Nanobody variants against a Neisseriaceae plasmid stabilisation system protein

The target is a plasmid stabilisation system protein from Neisseriaceae, or possibly one domain of it: MYKIQFDPFYELELEQILISIITDYTMDYAQKIVQQLDQTIVQLQTFPKMYAVYADVPLYRKFTVAQKYTVFYTVDDEEQVITIVHIFPSMRDLPSLLN

The starting binder is a nanobody: QVQLVETGGGLVQPGGSLRLSCTASGFTSSIVRERWVRQAPGKGLEWLSGILVGFGLTTYADSVKGRFTISRDNAKNTLYLQMNSLQPDDTAVYFCAAQVIIRLGSSRRGHLKDYWGQGTQVTVSS

The site is a mostly helical stretch of the target, from Pro8 to Val34. It mixes hydrophobic side chains, including Leu18, Ile19 and Met27, with the acidic Glu11, Glu15 and Asp24. The nanobody meets it through its loops CDR1, CDR2 and CDR3. Numbering runs sequentially along each chain, without an antibody scheme.

Every structure and outcome here reflects a computer's prediction of the interface, not an experiment. Each variant is made from the best design so far, the incumbent, and compared with it.

What does G54N do in CDR2, where the binder's Gly54 has no lasting contact with the target?

Result: The predicted effect is positive, and G54N is carried forward. Asn54 rests against target Met27, a new contact that may explain the gain. Elsewhere, binder Leu52 reaches target Glu15, while binder Phe55 leaves target Ile22.

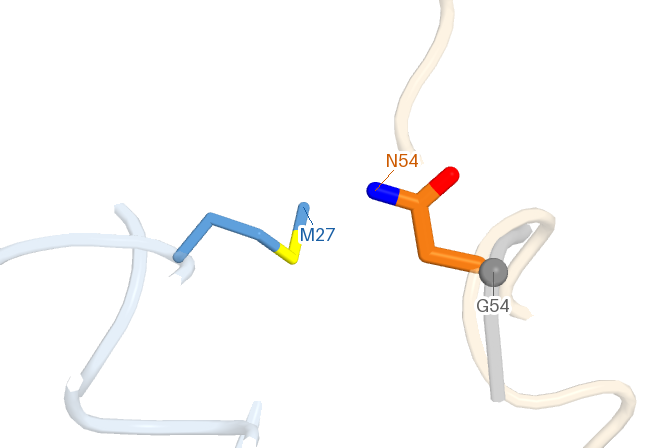
G54N beside target Met27, with the old side chain gray, the new one orange and the target blue. Each close-up shows one of several predicted models, with close polar atoms joined by dashes; a bond that most other predictions lack is treated as absent in the text.

What follows from pairing L57K with T58R in CDR2? Leu57 lies against target Leu14 and Glu15, and Thr58 grazes Glu11.

Result: A large predicted loss leaves the incumbent in place. The binder cannot be placed reliably. Positive charges might seem suited to nearby glutamates, but losing leucine's hydrophobic contact may cost more. Neither change can be blamed individually.

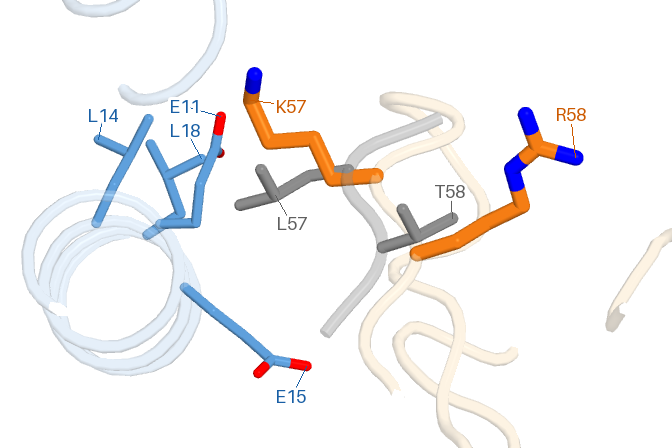
L57K and T58R with target Glu11, Leu14, Glu15 and Leu18.

How does V53I fare, adding a carbon to a CDR2 valine that has no consistent target contact?

Result: It is computed to be strongly unfavorable and is set aside. No dependable binding arrangement emerges, and the contacts do not explain why.

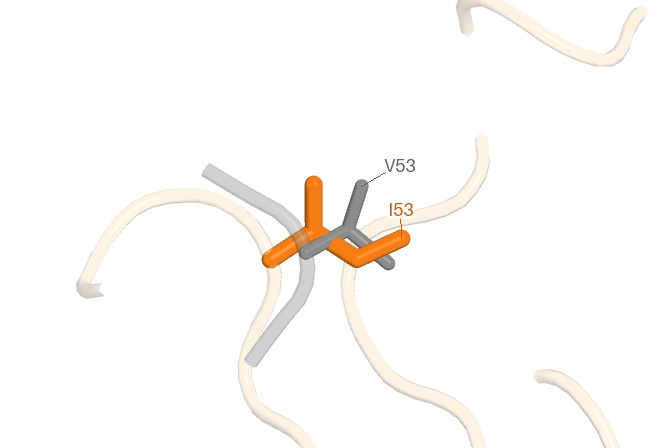
V53I laid onto the earlier pose, with no target residue close enough to draw.

Binder Leu52, in CDR2, sits against target Glu15, Leu18 and Ile19. What happens with L52R?

Result: The predicted effect is strongly negative, so Leu52 stays. The binder's placement becomes uncertain. Arginine could in principle pair with Glu15, but its long, charged side chain probably fits poorly against Leu18 and Ile19.

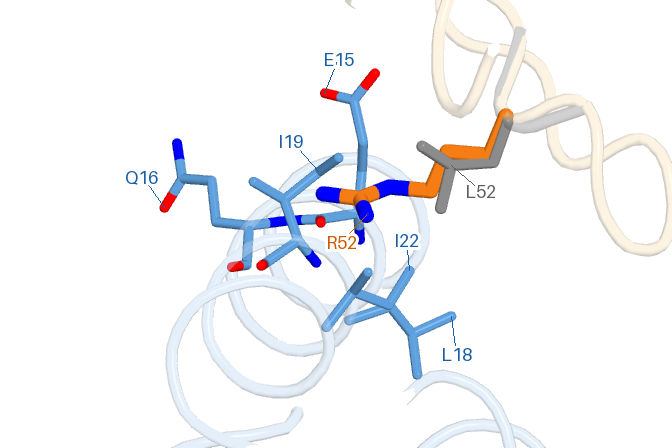
L52R on the earlier pose, near target Glu15, Leu18, Ile19 and Ile22.

In CDR3, Arg103 hydrogen-bonds to the target backbone at Ile22, Thr23 and Tyr25. What does R103S bring?

Result: It brings a large predicted loss and is dropped. No convincing complex forms in the prediction. Serine is probably too short to reach the backbone oxygens that arginine's broad tip can span.

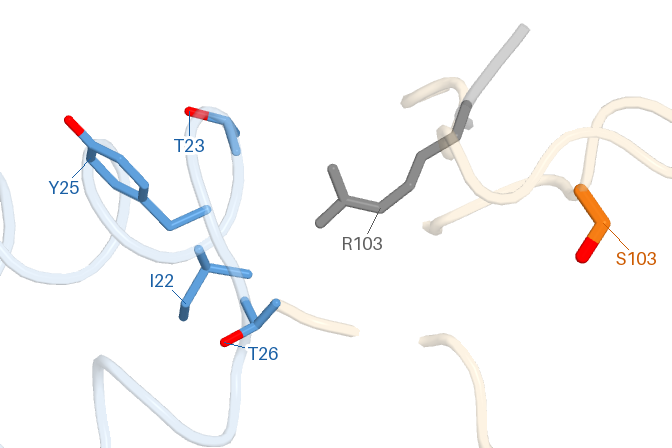
R103S on the earlier pose, with target Ile22, Thr23, Tyr25 and Thr26.

Suppose V53I in CDR2 comes together with Q99D in CDR3. Neither Val53 nor Gln99 touches the target steadily, so what should we expect?

Result: The pair gives a predicted gain, and both changes join G54N in the incumbent. Neither new residue makes steady target contact. Since V53I alone does badly, Asp99 evidently makes the difference in this setting, perhaps through loop shape. Whether it would help without Ile53 is untested.

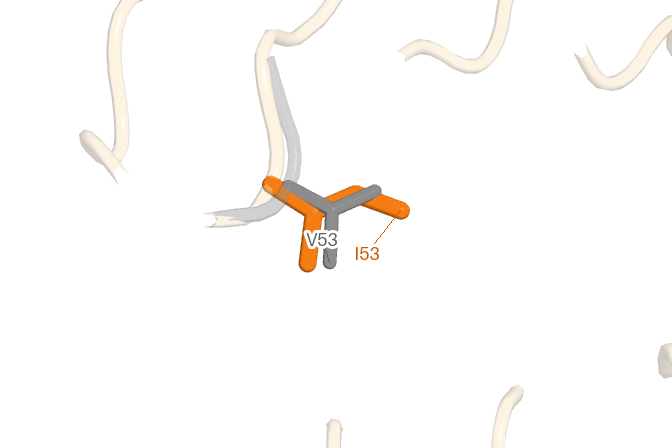
V53I, with no target residue within drawing distance.

What about V32W in CDR1 with N54F in CDR2? Val32 brushes target Ile19, Ile22 and Met27, and Asn54 leans on Met27.

Result: This combination is computed to be highly unfavorable and is not kept. The binder finds no clear position. The added rings may crowd the space around Met27, though either could be responsible alone.

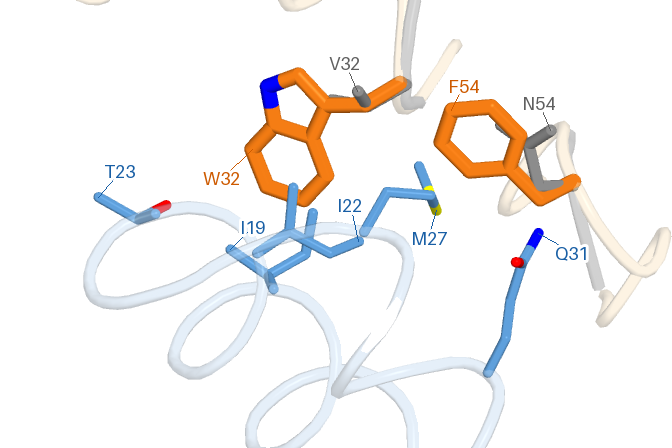
V32W and N54F on the earlier pose, near target Ile19, Ile22 and Met27.

Leu112 in CDR3 makes only glancing contact with target Ile19 and Thr23. Which way does L112Y move the design?

Result: The predicted effect is negative, and Leu112 remains. Tyr112 settles against target Ile19, and binder Thr59 gains a hydrogen bond to target Glu15. These contacts do not account for the loss, a reminder that added contacts need not improve a design.

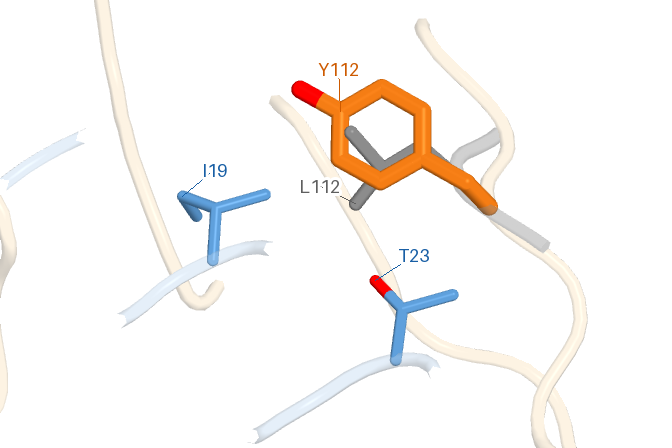
L112Y with target Ile19 and Thr23.

How does CDR3 respond to R103P plus R108W? Arg103 bonds to the target backbone at Ile22, Thr23 and Tyr25, while Arg108 just reaches Thr23.

Result: The predicted loss is large, and the incumbent stands. No trustworthy placement results. Proline cannot donate arginine's hydrogen bonds, an explanation consistent with R103S, but Trp108 may also contribute.

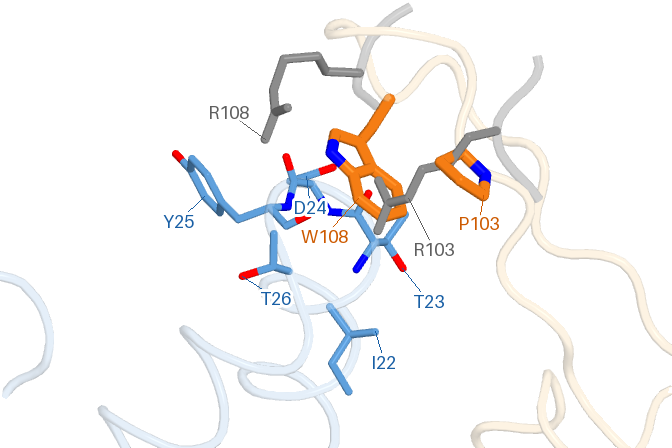
R103P and R108W on the earlier pose, beside target Ile22 through Thr26.

Phe55 in CDR2 nestles among target Leu18, Met27, Ala30, Gln31 and Val34. What is the effect of F55L?

Result: The change is computed to be very unfavorable, so Phe55 is retained. The binding geometry is left unresolved. Leucine is hydrophobic too, but probably cannot cover this patch as a broad, flat ring does.

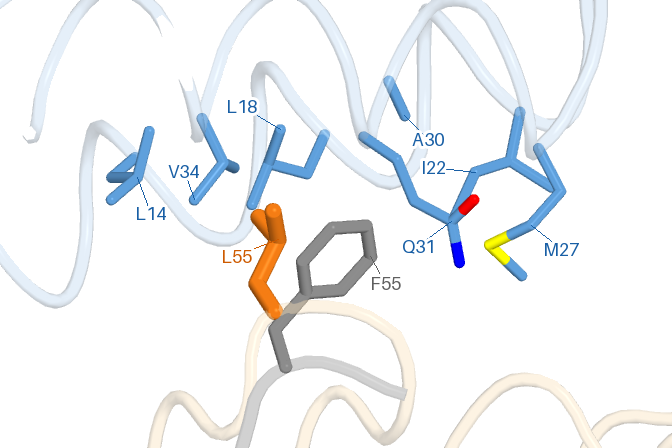
F55L on the earlier pose, among target Leu18, Met27, Ala30, Gln31 and Val34.

And F55V, which replaces the ring on that same patch with a short, branched side chain?

Result: A large predicted loss rules it out. The binder shifts, and Val55 keeps only target Met27, suggesting that valine is too small to bridge the patch.

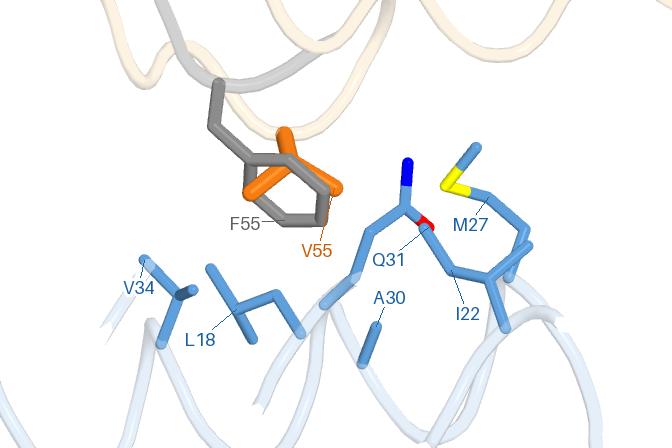
F55V with target Leu18, Ile22, Met27, Ala30, Gln31 and Val34.

What if L52F puts a ring where binder Leu52 meets target Glu15, Leu18 and Ile19?

Result: The predicted effect is sharply negative, and the change is discarded. Phe52 touches the same residues, and binder Val32 gains target Met27. However, binder Leu57 loses target Glu15 and binder Thr59 loses target Leu12. The extra bulk may lift the neighboring part of CDR2.

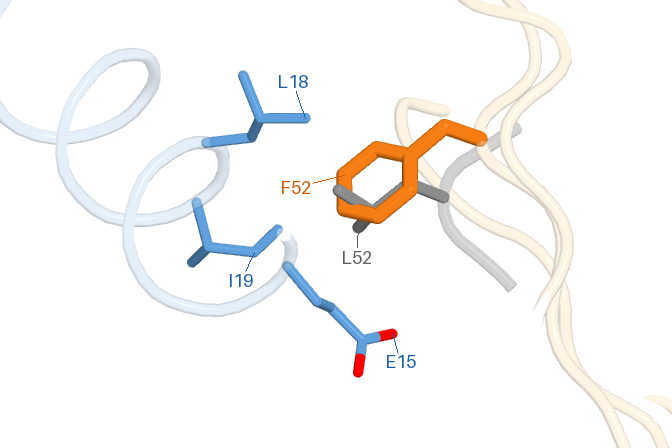
L52F with target Glu15, Leu18 and Ile19.

In CDR2, Asn54 touches target Met27, and Thr59 lies along Glu11, Leu12 and Glu15. How do N54T and T59L fare together?

Result: They are computed to be strongly unfavorable, and neither is kept. The binder shifts, putting Thr54 against target Val57 and Leu59 against target Leu12 and Glu13. Binder Arg33, Leu52 and Leu57 lose target Ile19, Glu15 and Leu14, respectively. The loop seems to slip out of alignment, though which change drives this is unknown.

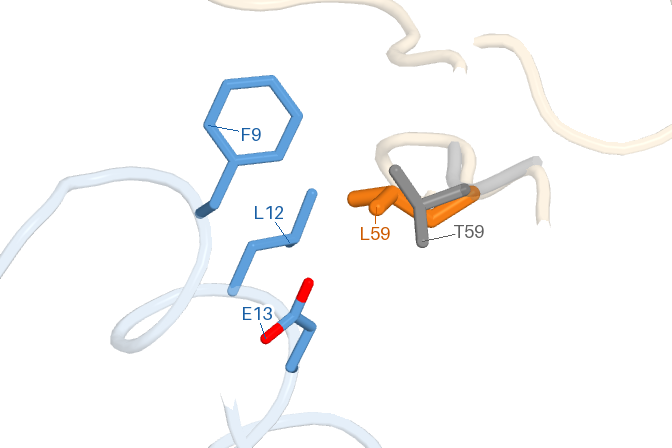
T59L with target Phe9, Leu12 and Glu13, the old binder laid onto the new pose.

Leu104 in CDR3 has no regular partner on the target. What comes of making it acidic with L104E?

Result: There is a predicted gain, and L104E enters the incumbent. Glu104 also lacks steady target contact, but binder Leu112 now rests on target Thr23. The benefit may be indirect, with glutamate better suited to solvent or subtly repositioning the loop.

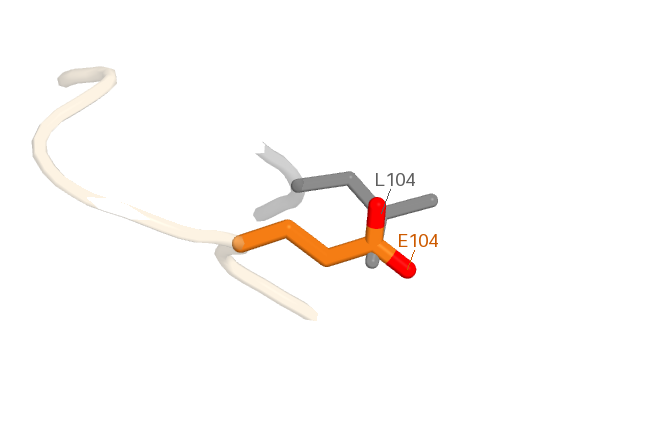
L104E, with no target residue near enough to show.

What happens when L52R accompanies R109K? Leu52 contacts target Glu15, Leu18 and Ile19, and Arg109 in CDR3 forms a salt bridge with target Asp24.

Result: The predicted effect is heavily negative, and the incumbent holds. The binder adopts a different orientation, with Arg52 forming a salt bridge to target Glu11 and touching Leu14 and Val34. Lys109 has no stable target partner. L52R may be enough to explain this, given its earlier showing, so lysine's own cost is unknown.

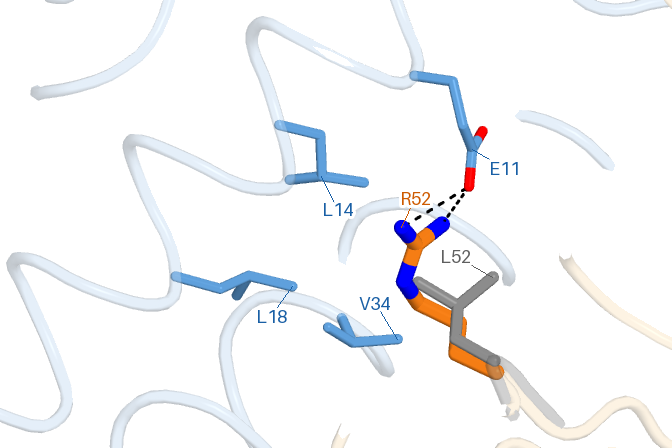
L52R with target Glu11, Leu14, Leu18 and Val34, the old binder overlaid on the new pose.

How does F55N fare, placing an amide where the binder's ring meets target Leu18, Met27, Ala30, Gln31 and Val34?

Result: The variant shows a large predicted loss and is dropped. Its position on the target is unsettled. A small polar group is probably a poor match for this largely hydrophobic surface.

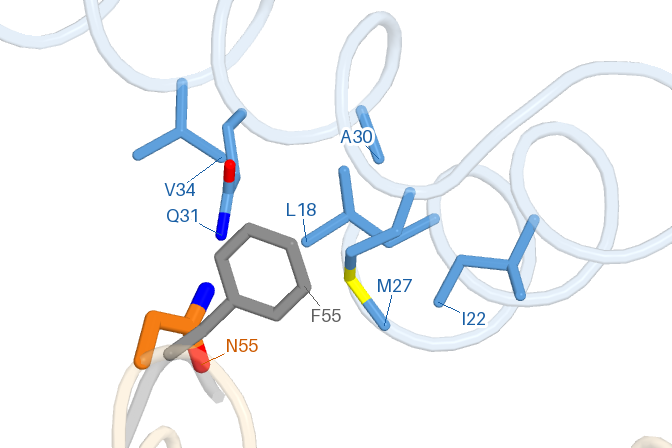
F55N on the earlier pose, facing target Leu18, Met27, Ala30, Gln31 and Val34.

What does F55I do, offering those same partners of Phe55 a branched hydrocarbon?

Result: It is computed to be highly unfavorable, and phenylalanine stays. The binder sits differently, with Ile55 only skimming target Leu18. Taken with the other replacements, this suggests that size and shape matter here beyond hydrophobicity.

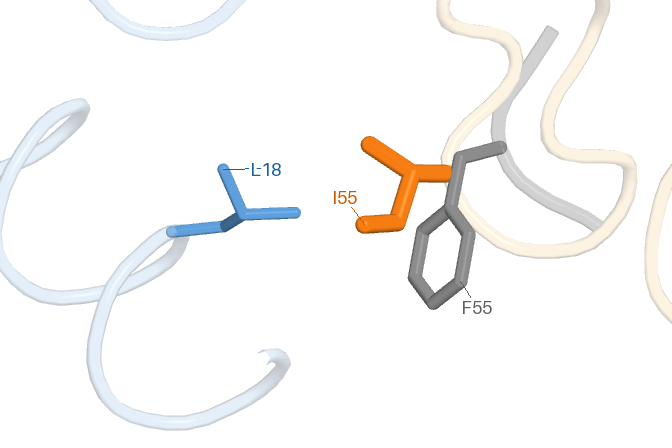
F55I beside target Leu18, the old binder overlaid on the new pose.

Arg33 in CDR1 lies against target Glu15 and Ile19 and forms a salt bridge with Glu15. Where does R33I lead?

Result: It leads to a large predicted loss, so Arg33 remains. Ile33 keeps target Ile19 but gives up Glu15. Binder Val32 and Phe55 gain target Ile22, and binder Thr59 hydrogen-bonds to Glu15, while binder Leu52, Ile101 and Leu112 lose target Glu15, Thr23 and Ile19, respectively. The new contacts apparently cannot make up for these losses and the missing charge pair.

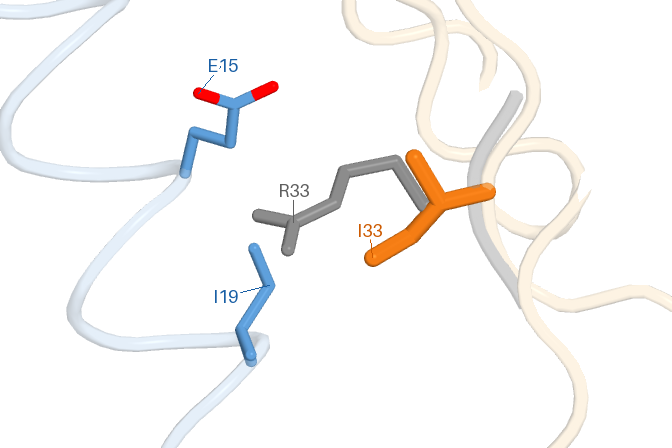
R33I with target Glu15 and Ile19.

The best design overall carries V53I, G54N, Q99D and L104E: QVQLVETGGGLVQPGGSLRLSCTASGFTSSIVRERWVRQAPGKGLEWLSGILINFGLTTYADSVKGRFTISRDNAKNTLYLQMNSLQPDDTAVYFCAADVIIREGSSRRGHLKDYWGQGTQVTVSS

It shows a large predicted gain over the start, and its interface is modelled with confidence. Of its changed residues, only Asn54 steadily touches the target.

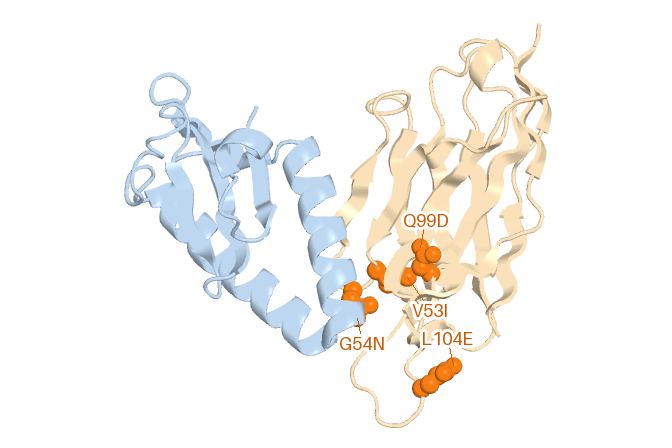
The final complex, with the target pale blue, the binder pale orange and side chains that differ from the start as orange spheres.

What, then, does this target want from a binder? In CDR2, the predictions favor closely fitted hydrophobic side chains: phenylalanine at 55 across the patch running from target Leu18 to Val34, and leucine at 52 against target Leu18 and Ile19. Asparagine at 54 adds contact with target Met27. Binder Leu57 and Thr59 continue along the helix and seem worth keeping, although they are varied only in pairs. Framework Trp47 and Lys65 touch target Leu12 and Pro8, respectively, but their importance is untested.

Around that core, the predictions favor arginine at 33 to pair with target Glu15, and arginine at 103 to hydrogen-bond to the target backbone at Ile22 and Tyr25. The best design also keeps the salt bridge from binder Arg109 to target Asp24, while binder Ile101, Leu112 and a backbone hydrogen bond from Gly110 engage target Thr23. Away from direct contact, Glu104 is favored, as is Asp99 together with Ile53.

The predictions argue against smaller or polar side chains at binder position 55, arginine or a phenyl ring at 52, tyrosine at 112, Ile53 without Asp99, and giving up Arg33 or Arg103. They also disfavor positive charges at 57 and 58 together, and large rings at 32 and 54 together.